The surface covered by this nanobody (VHH) was a helical face on an XRE family transcriptional regulator from Pseudomonadota, together with the strand that runs beside it. Regulators of this family typically bind DNA through a helix-turn-helix domain. Every structure here, and every gain or loss in binding, was computed; nothing was measured at the bench.

Target sequence: MRMRSELMMSLDDLIKKKAWTQAEAARHLGITQPRVSELVNGKIQLFSLDQLMTLLARAGYRVEMKVKKIRAQKRAA

Starting binder sequence: QVQLQESGGGSVQAGGSLRLSCVASGSILSFSSMDWYRQAPGKQRELVAGIISDGLRIYGDFVKGRFTISRDNAKNTVYLQMDSLKPEDTAVYYCAARDGGFGAKAREYWGHGTQVTVSS

A model of the two together, with the target as the first chain:
């Protein structure tokens, strides 16, 4: 939840700082315009973490997570 | 009045390193993100690296592991460690910040920029 909202804000910020229209963002992110609208309106529950990382990757950006003093309990690794 | 002030730019030979700093000052400072952008002559500005939380960072693919973004929250300072510099990294580097919510409620802040020049 928190990480998803942070990535969504990052994508919204990218769209804003690149001055993309929603149509342009849709092309660069590989999604529909209505989907871009959901993203910029902060509808966090409609996006998974994996989907958000994929959108950033399509825009040419790599997400790096810093694992701090919390010993992450990973099942899928 | 929020102000972002960059420092640490300069000239360096290819393969060298530079460390950029950006100090945020002004009113209460609770940015949702702080980032580095760059713009070379004749090109559009591009996001180099962003830090959106203590554990979440974003890098442009062109960085290829050569740059590291970090933040000192106590000093409201963000850093960009730039290693293995190439002539293609020559640009004006801007500190940028975001405050607020989504869409039209978000506010953008930009520094004045610091020149980085990498000679071959």
């Amino acid at each position: 939840m928190r990480m998803r909202s942070e990535l969504m804000m990052s994508l919204d910020d990218l769209i804003k700082k690149k001055a993309w229209t929603q149509a342009e963002a849709a092309r660069h992110l590989g999604i529909t315009q209505p989907r871009v609208s959901e993203l910029v309106n902060g509808k966090i529950q409609l996006f998974s973490l994996d989907q958000l990382m994929t959108l950033l990757a399509r825009a040419g950006y790599r997400v790096e997570m810093k694992v701090k003093k919390i010993r992450a309990q990973k099942r899928a690794a | 009045q929020v102000q972002l002030q960059e420092s640490g730019g300069g000239s360096v030979q290819a393969g060298g390193s530079l460390r950029l700093s950006c100090v945020a000052s002004g009113s209460i400072l609770s940015f949702s993100s702080m980032d580095w952008y760059r713009q070379a002559p004749g090109k559009q500005r591009e996001l180099v690296a962003g830090i959106i939380s203590d554990g979440l960072r974003i890098y442009g693919d062109f960085v290829k592991g050569r740059f590291t973004i970090s933040r000192d929250n106590a000093k409201n300072t963000v850093y960009l460690q730039m290693d293995s510099l190439k002539p293609e990294d020559t640009a004006v580097y801007y500190c940028a910040a975001r405050d607020g919510g989504f869409g039209a409620k978000a506010r953008e802040y930009w520094g004045h920029g610091t020149q980085v020049t990498v000679s071959s």

Three stretches of the target made up the site. The first was helical and ran from M3 to K18, mixing greasy residues (L7, M8, M9, L14) with acids (E6, D12, D13) and lysines (K16, K17, K18). The second was a small patch at L39 to G42. The third was the strand from Y61 to K66, with K68 just past its end.

In the starting model, the binder's CDR2 lay along the strand, with backbone hydrogen bonds from G55, R57 and Y59 to the target's K66, E64 and R62. CDR2 side chains I52 and L56 reached the first helical stretch, and I58 sat on the target's L56 and Y61. In CDR3, R98 formed salt bridges with D12 and D13, while F102 covered M8, M9 and the V40 to G42 patch. Each round below was judged against the running best, which at first was this starting design.

The first round paired I to K at position 52 (CDR2) with R to W at position 98 (CDR3). According to the prediction, the two swaps together made the binder far worse at holding the target, and the running best was kept. I52 had rested on E6 and S10, and R98 had been paired with D12 and D13. The variant's placement was too uncertain for its new contacts to be read. Tryptophan has no positive charge to offer the two aspartates, which may have contributed, but the swaps were not tested apart.

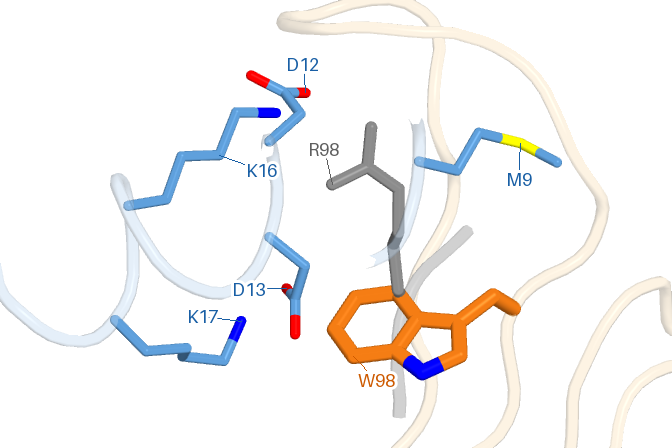
R to W at position 98, with the old side chain in gray, the new one in orange and the target's M9, D12, D13, K16 and K17 in blue. In every panel, a dashed line is a polar contact in that particular model; some don't hold up in repeat predictions, and the text doesn't count them.

The next round combined S to G at position 32 (CDR1) with G to H at position 103 (CDR3). Affinity of the binder for the target, with the running best as reference, was predicted to decrease, so neither swap was kept. G32 lost the contact S32 had made with M9, as expected of a residue with no side chain. H103 kept the backbone hydrogen bonds to D12 and K16, and its side chain added contacts with V40 and N41, including hydrogen bonds to their backbone. Those additions evidently did not pay for the change as a whole, and R98 also lost its packing against D12.

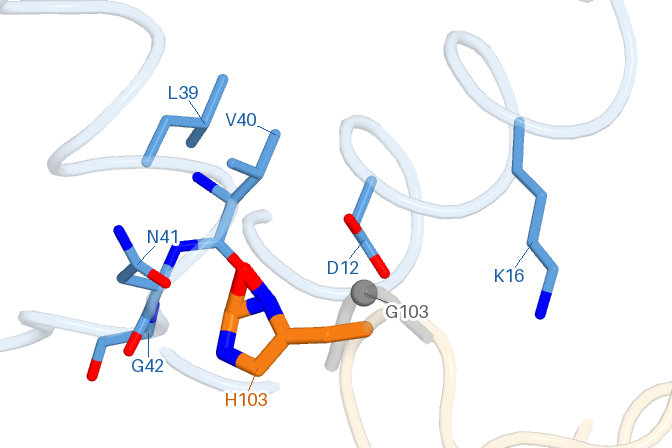
G to H at position 103, shown with the target's D12, K16, L39, V40, N41 and G42.

The third round joined L to I at position 56 (CDR2) with A to S at position 104 (CDR3). For this variant, the interface with the target was predicted to bind worse, and the running best stood. The binder's L56 had packed on E6 and L7, whereas I56 packed on M3 instead. A104 had only grazed K16, and S104 had no lasting contact. Elsewhere Y37 gained a hydrogen bond to D13, but A96 came away from K17 and E108 from K16. Isoleucine is as greasy as leucine but branches closer to the backbone, so a poorer fit at position 56 is plausible, though unproven in a pair.

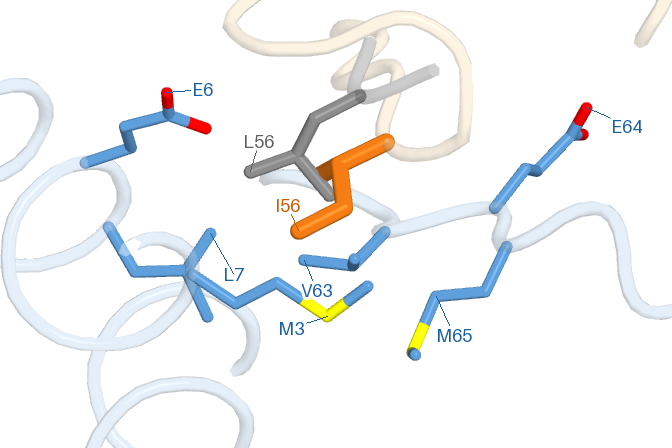
L to I at position 56, shown with the target's M3, E6, L7, V63, E64 and M65.

Next came I to L at position 58 (CDR2), alone. According to the prediction, it made the binder no better or worse at holding the target, and it was not carried forward. L58 stayed on the target's L56 and Y61 and also reached V63. The binder's own L56 moved off L7 and onto M65. The two side chains are alike in size and greasiness, which probably explains the even result.

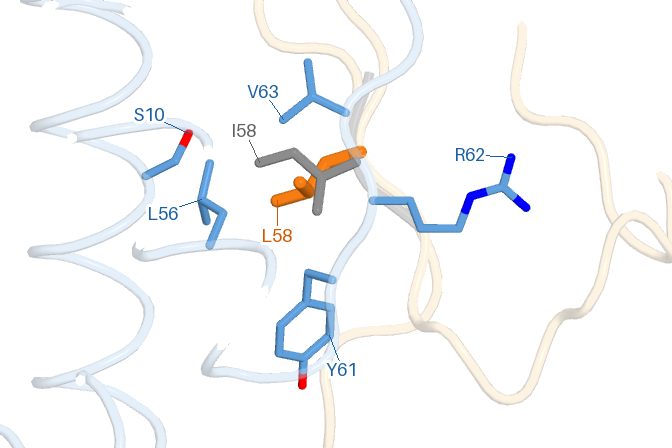
I to L at position 58, shown with the target's S10, L56, Y61, R62 and V63.

The fifth round put G to S at position 55 together with I to D at position 58, both in CDR2. Affinity for the target was predicted to fall by a large margin relative to the running best, and both swaps were dropped. G55 had paired its backbone with K66, and I58 had covered the target's L56 and Y61. No trustworthy placement came out for the variant, so its contacts could not be compared. A charged aspartate is a poor match for the greasy surface under position 58, a likely factor, but this round could not separate it from the serine.

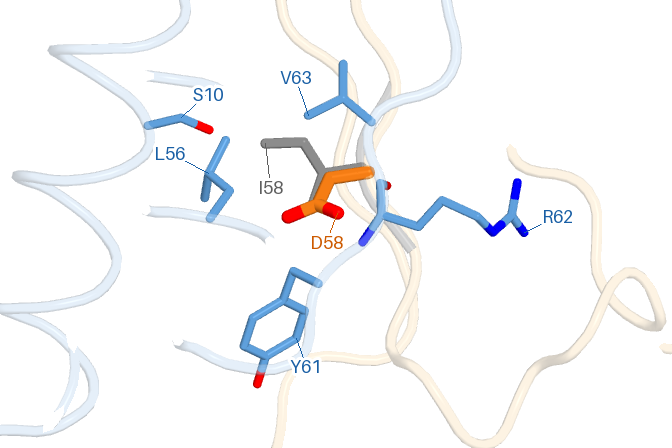
I to D at position 58, with the variant laid onto the earlier design's pose and the target's S10, L56, Y61, R62 and V63 drawn.

L to F at position 56 followed. For this variant, the interface with the target was predicted to bind worse, and the leucine stayed. F56 gave up E6 and L7 for M3, V63 and M65, and D54 gained a salt bridge with R2. Against that, I58 lost the target's L56, A96 lost K17 and R98 lost its packing on D12. The bulkier ring may have shifted its neighbors.

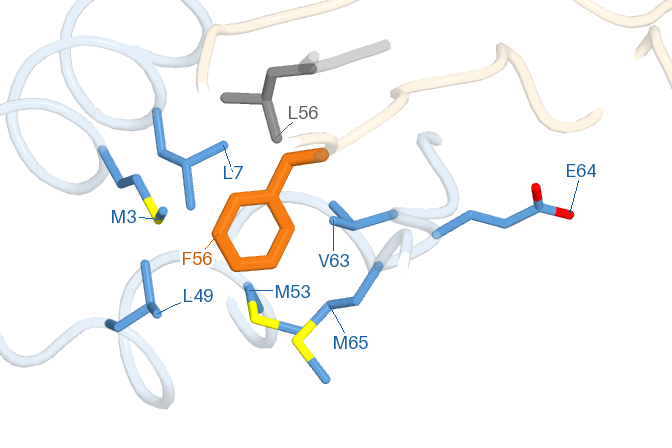
L to F at position 56, shown with the target's M3, L7, L49, M53, V63, E64 and M65.

Round seven tried E to D at position 108, late in CDR3. According to the prediction, it left the binder no better or worse at holding the target, and E108 remained. The glutamate had packed on K16. D108 packed on K16 and K17 and formed salt bridges with both, but it also came close to D13, another negative charge. Attraction to the lysines and repulsion from D13 may roughly have canceled.

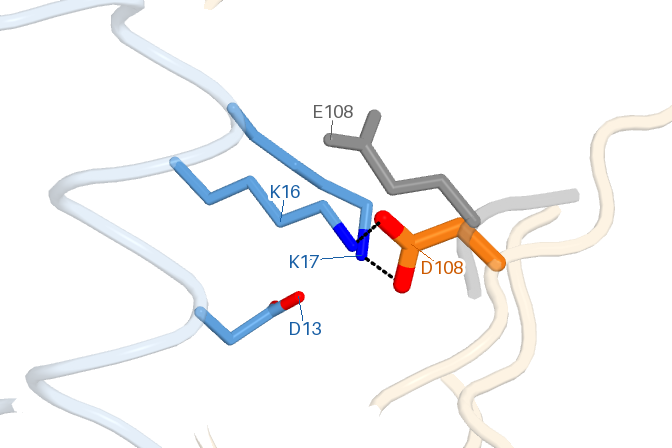
E to D at position 108, shown with the target's D13, K16 and K17.

The following round changed two CDR2 residues, D to E at position 54 and R to L at position 57. Affinity of the binder for the target was predicted to increase over the running best, and both swaps were carried forward. E54 kept the salt bridge with K68 and packed on it as well. L57 kept the backbone pairing with E64 and the packing on K66, without the positive charge that R57 had held close to that lysine. Relief of that repulsion is a reasonable guess at the cause, but the two swaps were never separated.

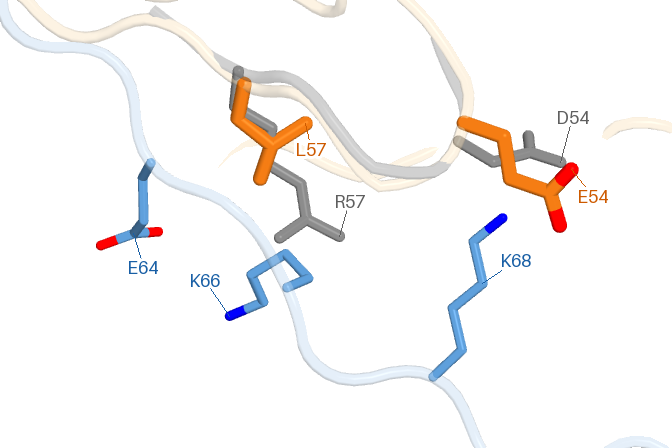
D to E at position 54 and R to L at position 57, shown with the target's E64, K66 and K68.

With E54 and L57 in place, L to Y at position 56 was tried. For this variant, the interface with the target was predicted to bind far worse, so the leucine stayed. In the new running best, L56 packed on E6 and V63; Y56 moved to M3 and M65. D61 gained a salt bridge with R62, and R98 a hydrogen bond to the backbone of M9, but A97 lost its backbone hydrogen bond to K17 and G103 lost those to K16 and V40. As with phenylalanine, the side chain was probably too large for the spot.

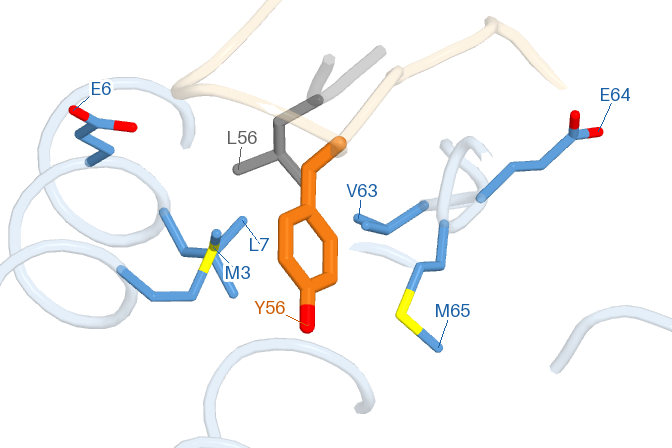
L to Y at position 56, shown with the target's M3, E6, L7, V63, E64 and M65.

Round ten was I to S at position 58. According to the prediction, it made the binder far worse at holding the target, and I58 was kept. The isoleucine had packed on the target's L56 and Y61, and the variant could not be placed reliably enough to say what replaced that contact. Serine is small and polar, so it likely left this greasy patch poorly covered.

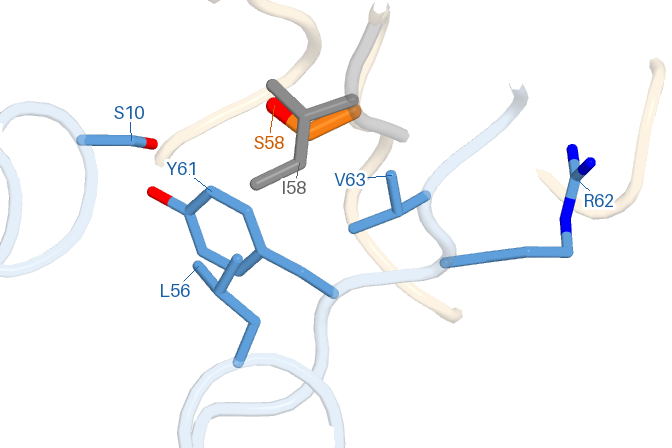
I to S at position 58, shown with the target's S10, L56, Y61, R62 and V63.

L to A at position 57 came next. Affinity for the target was predicted to drop far below that of the running best, and L57 stayed. A57 kept the backbone pairing with E64 but lost the packing on K66. In CDR3, A106 exchanged its packing on K16 for a backbone hydrogen bond to the same residue, and A97 lost its backbone bond to K17. Alanine is probably too short to cover K66.

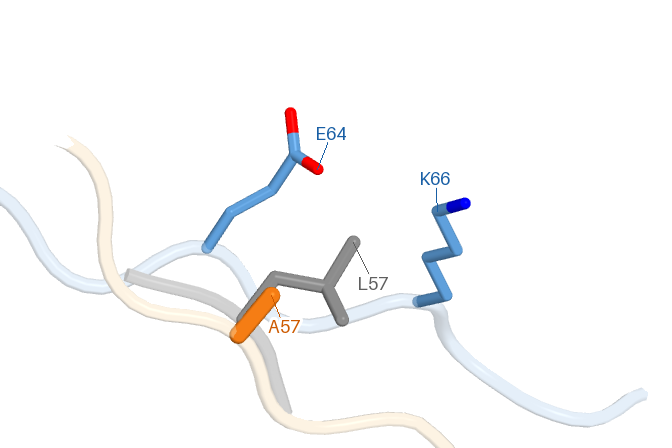
L to A at position 57, shown with the target's E64 and K66.

The twelfth round paired Y to L at position 59 (CDR2) with R to G at position 98 (CDR3). For this variant, the interface with the target was predicted to bind far worse, and neither swap was kept. L59 held the same contacts as Y59: backbone pairing with R62 and packing on E64. G98 held none, and the salt bridges with D12 and D13 were gone, since glycine carries no charge. That points toward position 98, but the pair was not split.

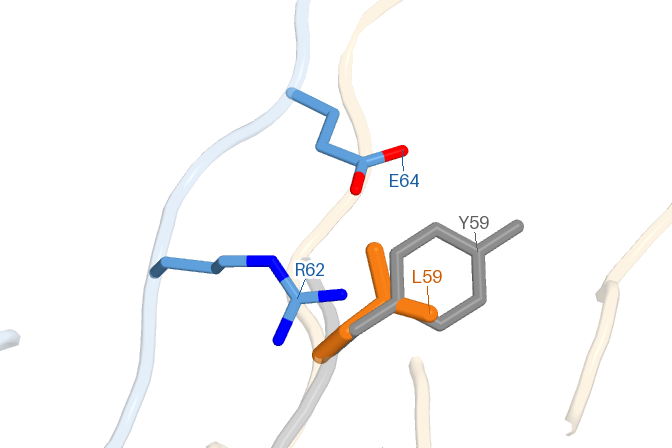
Y to L at position 59, shown with the target's R62 and E64.

G to S at position 55 was then tried alone. According to the prediction, it made the binder no better or worse at holding the target, and the glycine was retained. S55 kept the backbone pairing with K66, which probably matters more here than the small side chain. A few neighboring contacts lapsed, including the packing of E54 on K68. Serine being tolerated here makes I to D at position 58 the likelier culprit in the fifth round, although the background had since changed.

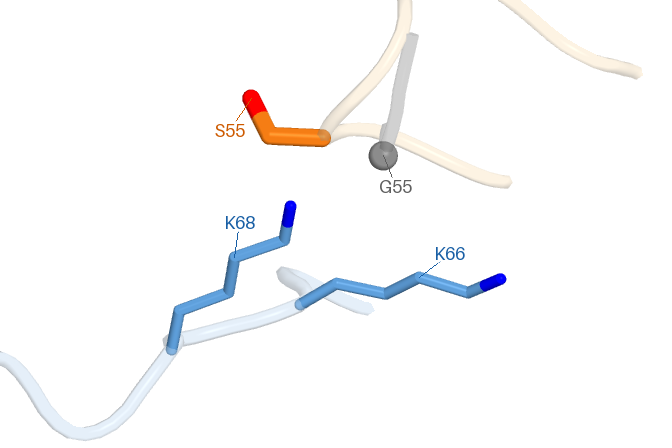
G to S at position 55, shown with the target's K66 and K68.

Round fourteen combined S to A at position 33 (CDR1) with G to K at position 101 (CDR3). Affinity was predicted to hold level with the running best, and the swaps were not adopted. S33 had only grazed D13 and A33 touched nothing lastingly; G101 had brushed D12 and K101 brushed M9. R98 shifted its packing from D12 to M9. Both positions seem to sit at the margin of the interface, which would explain the small effect.

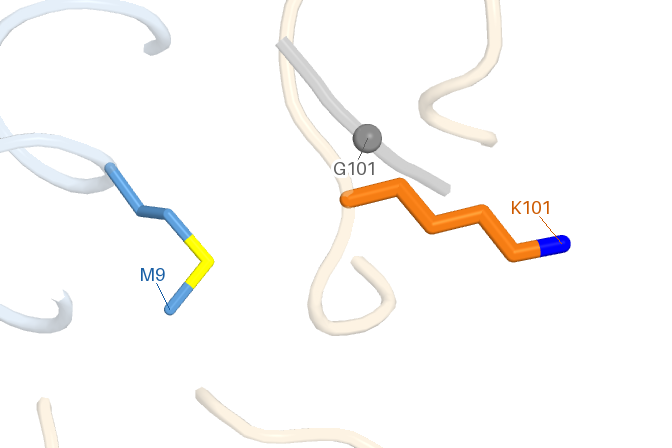
G to K at position 101, shown with the target's M9.

S to D at position 53 (CDR2) was next. For this variant, the interface with the target was predicted to bind worse, and S53 stayed. The serine had packed on E6 and hydrogen-bonded to it, while D53 scarcely met it. Two negative charges repel, a likely reason. Y37 gained a hydrogen bond to D13, but R45 lost its backbone bond to K18, and L47 and I52 lost their packing on L14 and S10.

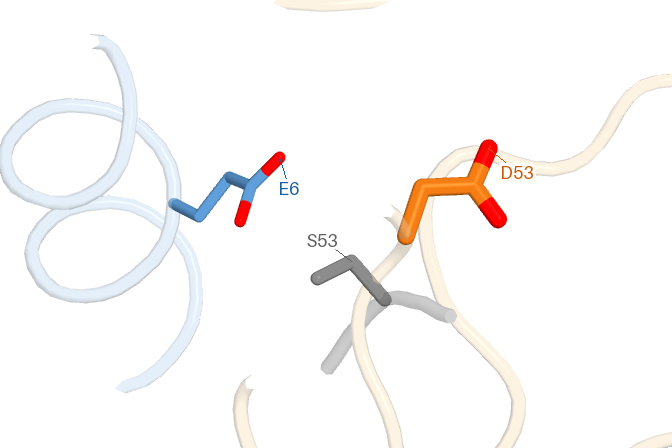
S to D at position 53, shown with the target's E6.

The next round was A to Y at position 106 in CDR3. According to the prediction, it made the binder better at holding the target, and Y106 was carried forward. The alanine had packed on K16. The tyrosine kept that contact and added a hydrogen bond to D13, which its larger, partly polar side chain makes possible. R98 also packed on M9, while E54 lost its contacts with K68 and G103 its backbone bond to D12.

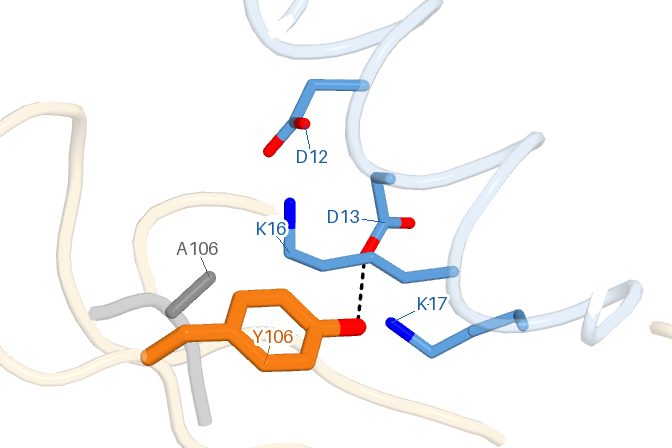
A to Y at position 106, shown with the target's D12, D13, K16 and K17.

With Y106 in place, E to S at position 108 was tried. Affinity of the binder for the target was predicted to increase over the running best, and S108 was carried forward. The contacts alone do not explain this, since E108 had packed on K17 and S108 barely met it. Losing a negative charge in a region that includes D13 may have helped.

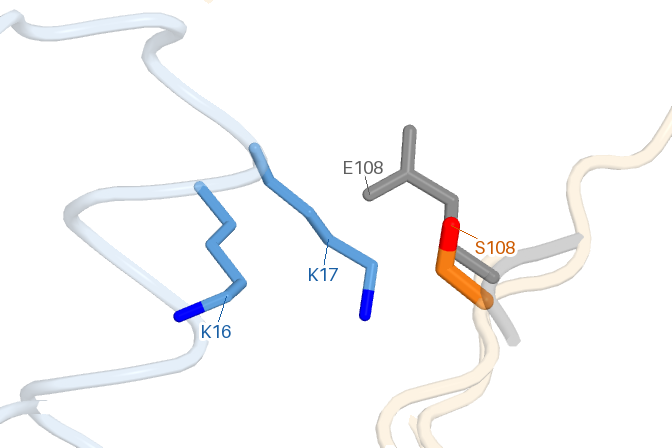
E to S at position 108, shown with the target's K16 and K17.

Round eighteen paired S to N at position 32 (CDR1) with F to R at position 102 (CDR3). For this variant, the interface with the target was predicted to bind far worse, and both swaps were rejected. N32 only skimmed M9, where S32 had packed. F102 had covered M8, M9, D12, V40, N41 and G42, and R102 held none of them. Trading a greasy aromatic ring for a charged chain probably cost much of this, though the pair was not separated.

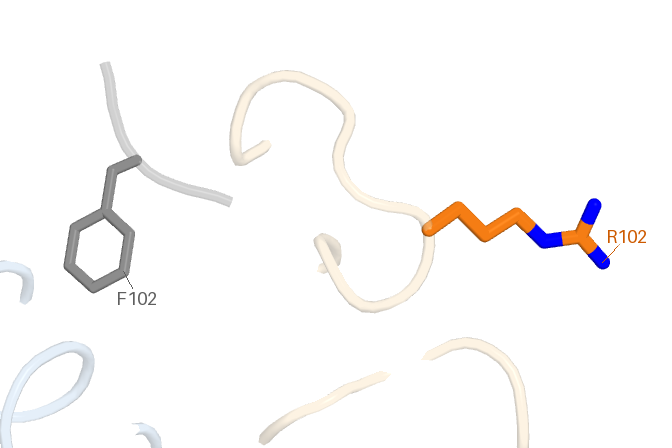
F to R at position 102, with the old binder laid onto the new pose and no target residue close enough to be drawn.

The last round was G to S at position 103 in CDR3. According to the prediction, it made the binder far worse at holding the target, and G103 stayed. The glycine had only brushed V40, and S103 touched nothing lastingly. I58 also lost the target's L56, and R98 its packing on D12. These contacts hardly account for so large a drop; glycine's unusual backbone freedom may matter here.

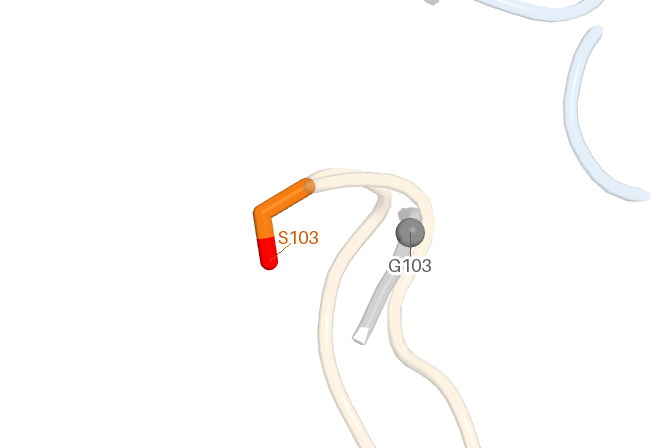
G to S at position 103, with the old binder laid onto the new pose and no target residue close enough to be drawn.

The overall best was therefore the design carrying E54, L57, Y106 and S108, predicted to bind far better than the starting one.

Final binder sequence: QVQLQESGGGSVQAGGSLRLSCVASGSILSFSSMDWYRQAPGKQRELVAGIISEGLLIYGDFVKGRFTISRDNAKNTVYLQMDSLKPEDTAVYYCAARDGGFGAKYRSYWGHGTQVTVSS

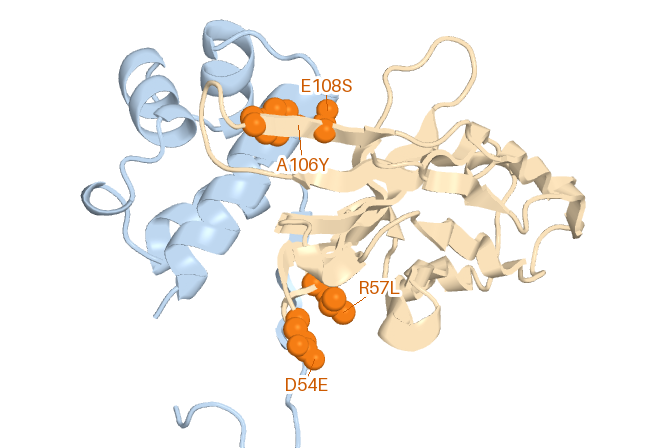
The whole final complex, with the target in pale blue, the binder in pale orange and the side chains that differ from the start as orange spheres.

What this target wants, as far as the predictions go, is a CDR2 that pairs with its strand and greasy side chains at chosen points beside it. Position 58 favored isoleucine or leucine over the target's L56 and Y61; serine failed there, and aspartate did in a pair. Position 56 favored leucine over phenylalanine and tyrosine, and probably over isoleucine, which was tested only in a pair. Position 57 favored leucine over alanine, and leucine also looked better than arginine beside K66, though that swap came together with D to E at position 54. An acid at 54 suited K68. Serine suited position 53, where an aspartate met E6 badly, and position 55 accepted glycine or serine.

In CDR3, the predictions favored tyrosine at 106, near D13 and K16, and serine rather than an acid at 108. Glycine looked best kept at 103. Arginine at 98, facing D12 and D13, and phenylalanine at 102, over M8, M9 and the V40 to G42 patch, both appear important, but each was replaced only alongside another residue. The same doubt applies to S32 against M9. The main things to avoid were polar or charged side chains on the greasy patch under position 58, oversized rings at position 56, and added negative charge near E6.